# Redesigning a minibinder against a Streptomyces phosphotransferase-domain protein

The target is an aminoglycoside phosphotransferase domain-containing protein from Streptomyces, and the binder is a 63-residue minibinder.

Target: MAEIPRFADRDFAIWLSSWLDRVQSVEAGRERRSTVVHGDLFADNVVVRQDGHLSVLGWETISLDDPLLDLGMAAVGLAQEAGILVAARLDALLSGYQDIAPLSEEDAAALPMEIVHAALIIAFHRYYRHNIRFPDPAKSSIHNEMIQFVDSVEKATSLQG

Starting binder: MSEYFRRVMRRHRDFFERYEGDELFRELMDFLVELFSRLGFSEEQIALSVYRFLKFQFENPDR

A model of the two together, with the target as the first chain:
């Protein structure tokens, strides 16, 4: 069995652990709403209509556990370009989502941190996949796009930190 | 294994059964448990975080 290396990149490990702590603290203090949510809302499951609204495909993967995290995953996939939050696309995503499932004021206020949470999961996935499981020097730093995106979200949404 | 982790496994039985016997899945699960434990996460936070990271890693390999 190959040994799984620890985070050799100390800056990434510190960054990830710091943000994970902030996300977990916020989520621990918030009640979770039970709802029907599409479990995979990445771009390949979403169609942009002519009026700029989004339609969701592939409802067979619906999950009841993490509705805001699923929306956050969709935001990373659809409202991000090259590490920058694209506000117009986020607005379109939210408008389309709320046609199906209106967000409470509490859920809407929690969404920026849920977007960050999704980005942390993707950052870890990219780091682990391309530095540990399938080392590839050409892709060894693509998790940095998510580091940049988290910074973009924090600045655009006035998260403390 | 904590009771919170058993609860998460029961709640997501189909997912954990899908990867039963997969050595890479078990190695990553053990690594994530150790990682979040060293970061000081509560048993409940460890259970949820391990599941979320495993699910994404194994069900979104091209992303």
């Amino acid at each position: 069995m190959a040994e799984i290396p620890r985070f050799a990149d100390r800056d990434f490990a510190i960054w990830l652990s710091s943000w994970l702590d902030r996300v977990q603290s916020v989520e621990a203090g918030r009640e979770r709403r039970s709802t029907v949510v599409h479990g995979d809302l990445f771009a390949d499951n979403v169609v942009v209509r002519q009026d700029g609204h989004l339609s969701v495909l592939g409802w067979e993967t619906i999950s009841l556990d993490d509705p805001l995290l699923d929306l956050g995953m969709a935001a990373v996939g659809l409202a991000q370009e090259a590490g920058i939050l694209v506000a117009a696309r986020l607005d379109a995503l939210l408008s389309g989502y709320q046609d199906i499932a209106p967000l409470s004021e509490e859920d809407a206020a929690a969404l920026p941190m849920e977007i960050v949470h999704a980005a942390l999961i993707i950052a870890f996935h990219r780091y682990y996949r391309h530095n540990i499981r399938f080392p590839d020097p050409a892709k060894s730093s693509i998790h940095n796009e998510m580091i940049q995106f988290v910074d973009s979200v924090e600045k655009a949404t006035s998260l403390q930190g | 294994m904590s009771e919170y982790f058993r609860r998460v496994m029961r709640r997501h039985r189909d997912f954990f059964e899908r990867y039963e016997g997969d050595e890479l899945f078990r190695e990553l699960m053990d690594f994530l448990v150790e990682l979040f434990s060293r970061l000081g996460f509560s048993e409940e936070q460890i259970a949820l975080s391990v599941y979320r990271f495993l699910k994404f890693q194994f069900e979104n390999p091209d992303r």

Each effect reported here rests on an interface score from a structure prediction model; the structures are computed too, and nothing was measured.

## 1. Q57M

Would Q57M, on the binder's helix 4, be an affinity-maturing change? Yes, it is predicted to mature affinity, and it becomes the running best. Q57 hydrogen-bonds to the target's H125 and rests against Y128. M57 gives up that bond and packs against F124 and H125 instead. A plausible reason is that methionine's greasy side chain suits aromatic F124 better than a polar amide does. The pose also shifts, and the binder's E27 gains a salt bridge with the target's R133.

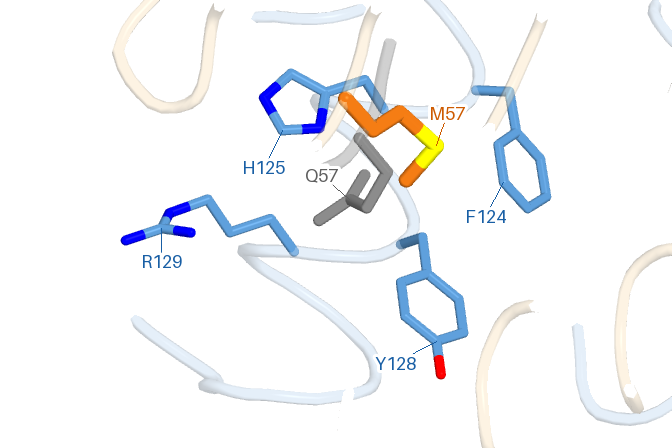
Q57M near the target's F124, H125, Y128 and R129, with the old side chain in gray, the new one in orange and target residues in blue. Throughout, dashed lines are the polar contacts of just the one model drawn; the text goes by what most predictions agree on, which may be fewer bonds.

## 2. F53L

If F53L were made in the middle of helix 4, would binding to the target suffer? Yes, it is predicted to suffer badly, so F53 stays. The phenylalanine sits among the target's L20, I121 and F124. With leucine, the model settles on no reliable pose, so there are no new contacts to read. Leucine is still hydrophobic, which suggests that the lost aromatic ring and its bulk are what matter.

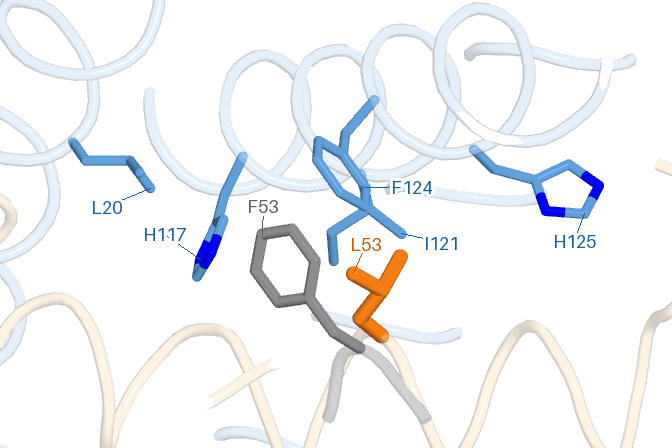
F53L, with the target's L20, H117, I121, F124 and H125.

## 3. L24M/F56L/M57L

Is L24M/F56L/M57L, which swaps one hydrophobic side chain for another at three positions, favourable or unfavourable for binding? Unfavourable, by a large predicted margin, and the running best is unchanged. M24 loses R133 and F134 of the target and only grazes H125. L56 keeps M73 and I121 but drops I122 and H125, while L57 drops F124. The shared pattern is thinner packing, though the candidate can't say which mutation costs most.

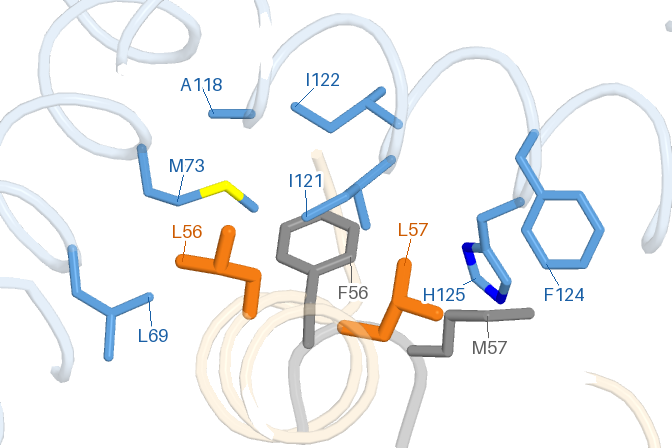
F56L and M57L, with the target's L69, M73, A118, I121, I122, F124 and H125.

## 4. F5L/L35F/Y51A

Would F5L/L35F/Y51A be considered affinity-maturing? Yes, the prediction is a plain gain, and all three mutations are carried forward. On helix 3, L35 touches only the target's I4, while F35 reaches F7, L16 and F124. On helix 4, Y51 has no steady target contact, but A51 rests on L64. Position 5, on helix 1, has none before or after. The larger aromatic ring at 35 may help fill a hydrophobic patch, but the three mutations were not tested apart.

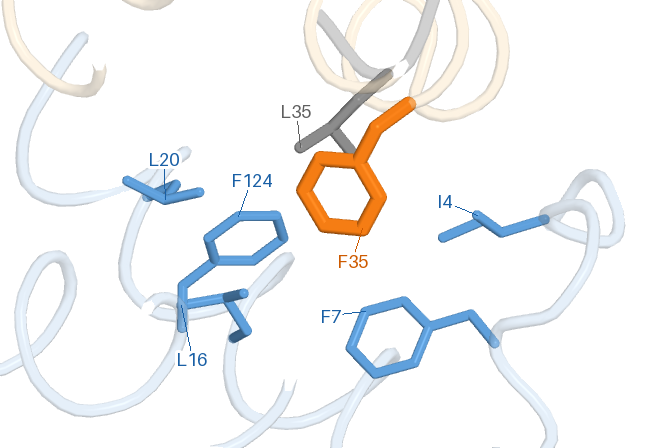
L35F, with the target's I4, F7, L16, L20 and F124.

## 5. L24Y

If L24Y were made near the start of helix 3, would binding suffer? No, it is predicted to improve, and Y24 joins the running best. L24 packs against the target's R133 and F134. Y24 keeps both, adds Y128 and hydrogen-bonds to H125. Tyrosine probably suits this mixed spot because it offers an aromatic ring and a polar hydroxyl together. As the pose shifts, the binder's H12 also gains a hydrogen bond to S63.

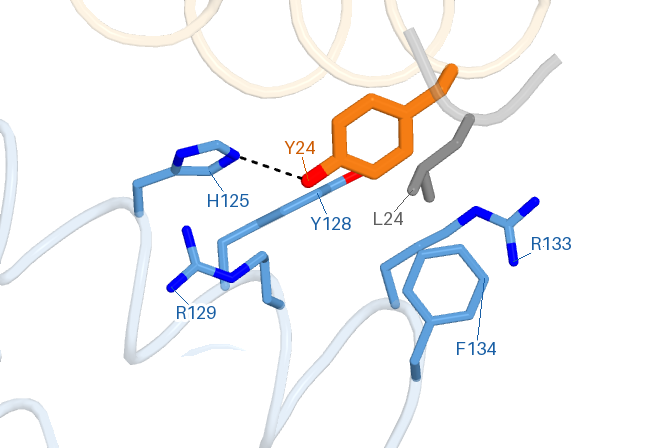
L24Y, with the target's H125, Y128, R129, R133 and F134.

## 6. L32M/F35V/F53L

Is L32M/F35V/F53L favourable or unfavourable? Unfavourable, with a large predicted loss, so none is kept. M32 holds the target's F124 and adds I121. V35 gives up F7, L16 and L20 for I4 and F124, and L53 gives up L20 and F124 while gaining H125. Two aromatic rings vanish at once, which probably weakens the hydrophobic packing, but the shares of blame can't be separated.

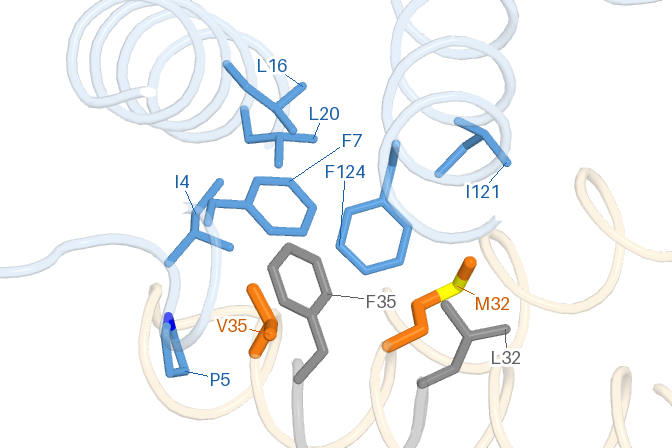
L32M and F35V, with the target's I4, P5, F7, L16, L20, I121 and F124.

## 7. R11K/L32R/A51G

Would R11K/L32R/A51G mature affinity? No, it is predicted to erode affinity severely, and the running best stands. R11 and A51 make only slight contact with the target, at S63 and L64, while L32 packs against F124. The model gives no trustworthy pose for the new trio. The likeliest problem is L32R, which puts a positive charge where a greasy side chain meets an aromatic ring, but the other two can't be cleared.

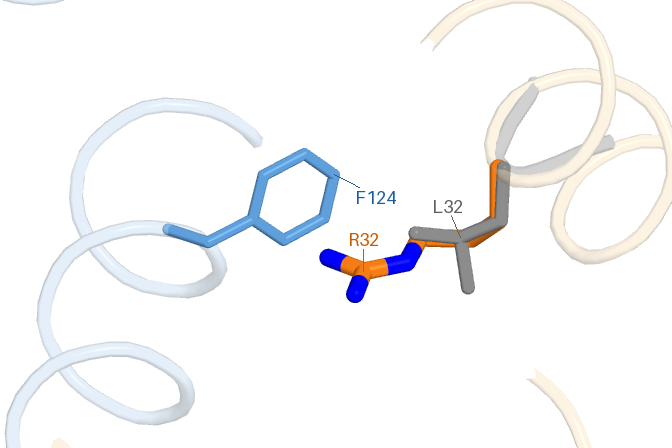
L32R laid onto the earlier design's pose, with the target's F124.

## 8. L39Q

If L39Q were made toward the end of helix 3, would binding suffer? Yes, heavily, according to the prediction, and L39 is retained. Both side chains pack against the target's S17, and Q39 even adds a hydrogen bond to it. That gain evidently doesn't pay for the change. One likely reason is that a polar amide is a poor substitute for leucine in a largely hydrophobic neighborhood.

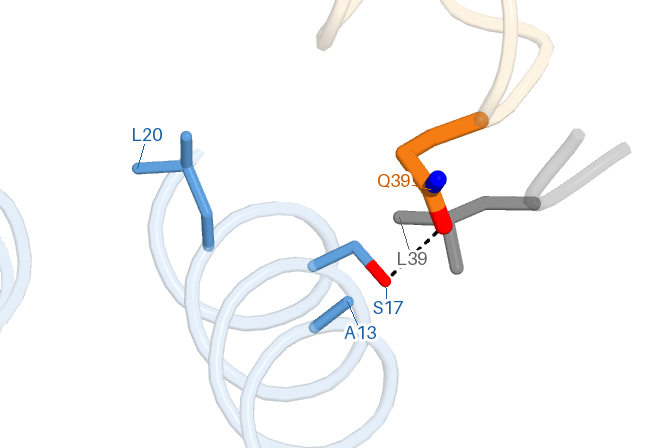
L39Q, with the target's A13, S17 and L20.

## 9. E34K

Is E34K, on helix 3, favourable or unfavourable? Unfavourable, with a large predicted drop, so E34 remains. Neither side chain has a steady target contact, yet the model places the binder differently. The mutation reverses a charge, but the contacts don't show why that should matter so much.

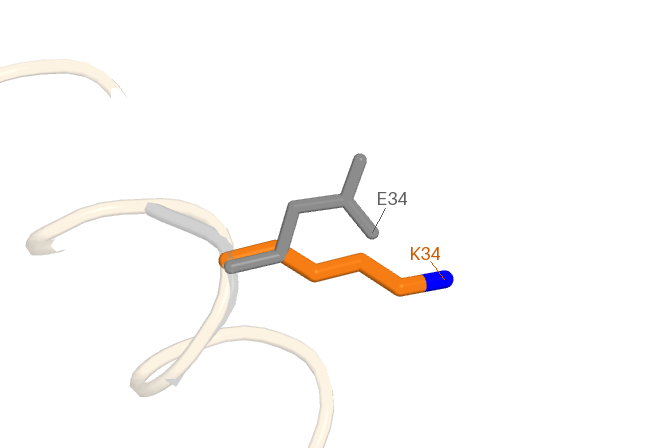
E34K, with the old binder laid onto the new pose and no target residue close enough to be drawn.

## 10. E59L

Would E59L, at the end of helix 4, be an affinity-maturing change? No, the model expects a large loss of affinity, and E59 stays. The glutamate makes no steady contact, whereas L59 packs against the target's D40 and T61. A new contact is not automatically a good one: a greasy side chain probably gains little beside an acidic and a polar residue. The pose shifts too, and H12 loses its touch with S63 and L64.

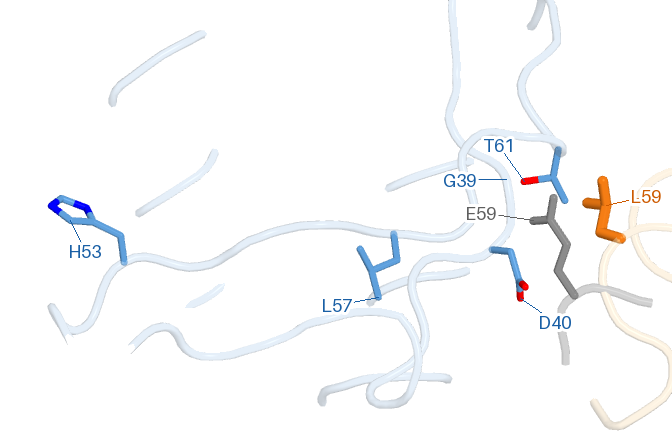
E59L, with the target's G39, D40, H53, L57 and T61.

## 11. L28I

If L28I were made on helix 3, would binding suffer? Yes, with a large predicted penalty, so the leucine is kept. L28 touches the target's F124 and Y128, while I28 keeps only Y128. The two side chains are equally greasy and equal in size, so the difference probably lies in shape, with isoleucine filling the space by F124 less well.

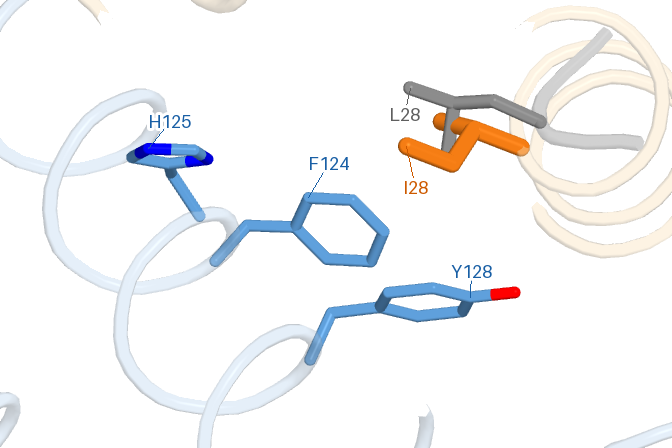
L28I, with the target's F124, H125 and Y128.

## 12. R38Q/Q45E/F53L

Is R38Q/Q45E/F53L favourable or unfavourable? Unfavourable, again by a wide predicted margin, and nothing is carried forward. Q38 barely reaches the target's R6. E45 loses the hydrogen bond to Q24 and puts its negative charge near D21, which is likely to repel it. L53 keeps I121 and F124 but loses L20. Both of the last two changes look costly, and this candidate can't rank them.

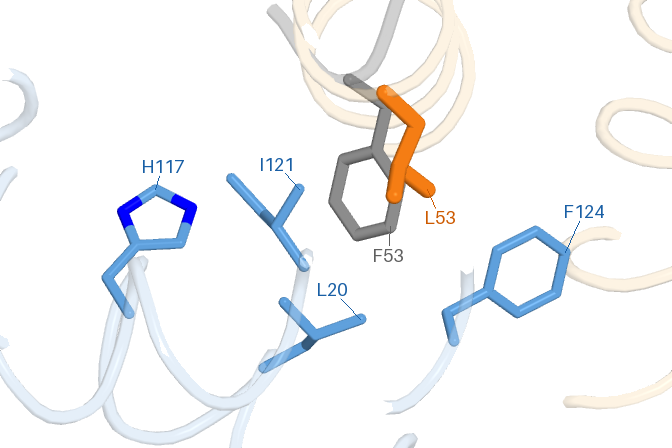
F53L, with the target's L20, H117, I121 and F124.

## 13. E34R/F56A/M57A

Would E34R/F56A/M57A mature affinity? No, the prediction is a severe loss, and the running best is unchanged. R34 forms a salt bridge with the target's E3, but A56 trades L69, D70, M73 and I121 for F42 alone, and A57 keeps H125 without F124. Alanine is probably too small to fill either place. The pose differs as well, so no single mutation can be blamed.

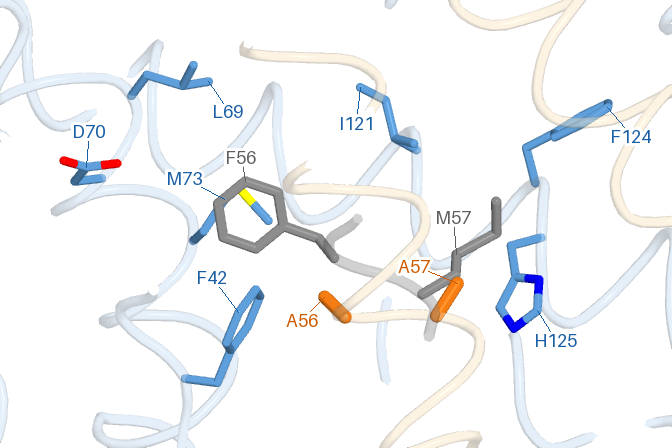
F56A and M57A, with the target's F42, L69, D70, M73, I121, F124 and H125.

## 14. E17R

If E17R were made on helix 2, would binding suffer? No, it is predicted to hold steady, and the running best keeps E17. Neither residue has a steady target contact, which fits the flat result. H12 loses its hydrogen bond to S63 here, so that loss alone need not be costly.

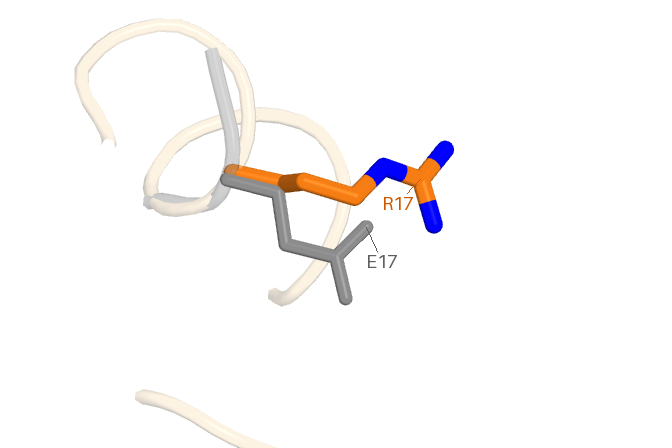
E17R, with the old binder laid onto the new pose and no target residue close enough to be drawn.

## 15. Q45N

Is Q45N, at the start of helix 4, favourable or unfavourable? Neither; it looks neutral in the prediction, and Q45 is kept. N45 loses the hydrogen bond to the target's Q24 but still packs against it. The shorter amide stays polar and uncharged, which may be enough at this spot.

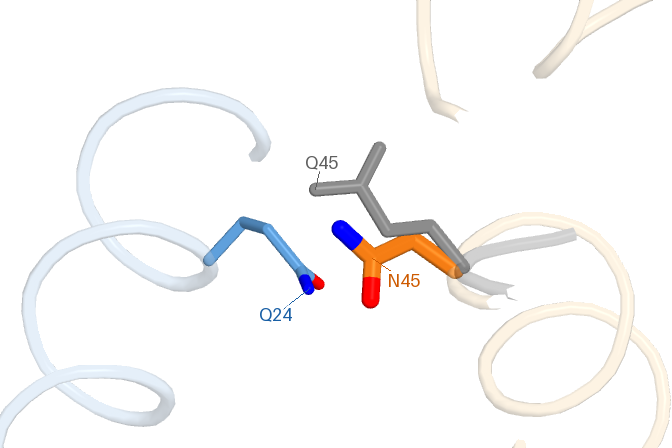
Q45N, with the target's Q24.

## 16. R63Y

Would R63Y, at the binder's last residue, be considered affinity-maturing? No, affinity is predicted to fall sharply, so R63 stays. The arginine side chain hydrogen-bonds to the backbone of the target's M73. Y63 bonds to the backbones of V76 and G77 instead, and still packs against I122. The new contacts look no poorer, so they don't explain the loss.

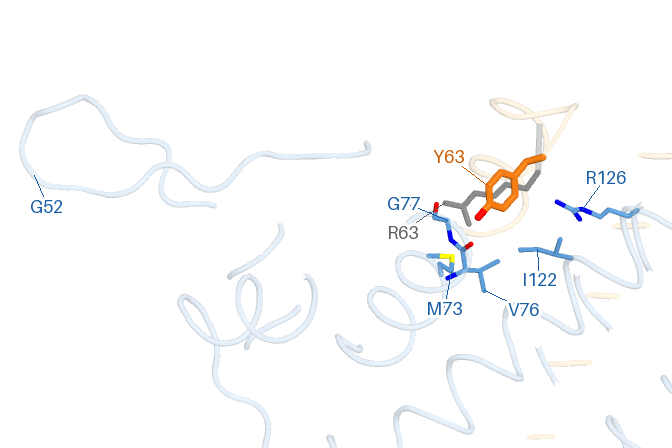
R63Y, with the target's G52, M73, V76, G77, I122 and R126.

## 17. F15Y

If F15Y were made on helix 2, would binding suffer? Yes, a large loss is predicted, and F15 is retained. F15 has no steady target contact, while Y15 gains one with L64. The pose shifts and H12 loses its bond to S63, but the contacts leave the size of the drop unexplained.

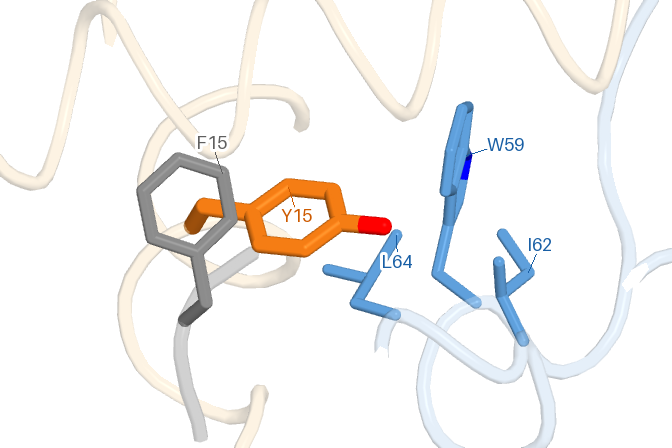
F15Y, with the old binder laid onto the new pose and the target's W59, I62 and L64.

## The overall best

The best design is the candidate from trial 5, carrying F5L, L24Y, L35F, Y51A and Q57M. It is predicted to be far better than the start.

Final binder: MSEYLRRVMRRHRDFFERYEGDEYFRELMDFLVEFFSRLGFSEEQIALSVARFLKFMFENPDR

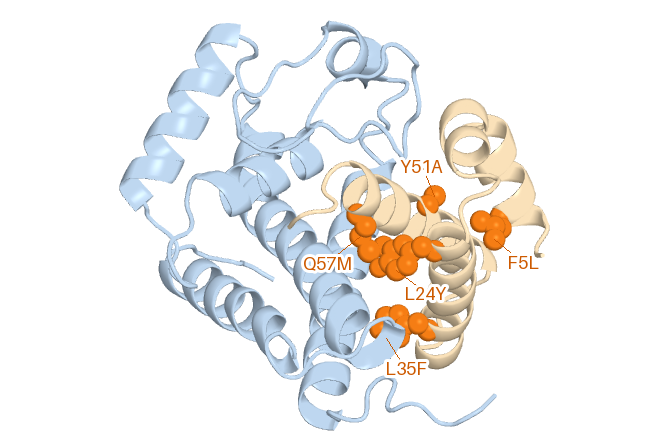
The whole final complex, with the target in pale blue, the binder in pale orange and the side chains that differ from the start as orange spheres.

## What this target wants from a binder

The predictions favor a greasy, partly aromatic face built from helices 3 and 4, centered on the target's F124 and flanked by L20, M73 and I121. F53 is the clearest anchor: leucine fares far worse there alone and in both combinations. L28 and L39 also look best as leucine, since isoleucine at 28 and glutamine at 39 each cost a lot.

Position 57 favors methionine over glutamine, and position 24 favors tyrosine, which pairs an aromatic ring with a hydrogen bond to H125. F35, F56 and L32 appear to want bulky hydrophobic side chains, but their replacements were only tried alongside other mutations.

At the edges, position 45 tolerates a shorter amide, while a negative charge near D21 is a doubtful choice. R63 is better left as arginine. The predictions advise against a greasy residue at 59, and against shrinking or charging the central packing positions. They also favor leaving F15 and E34 alone, even though neither has a steady target contact: a residue away from the interface is not necessarily free to change.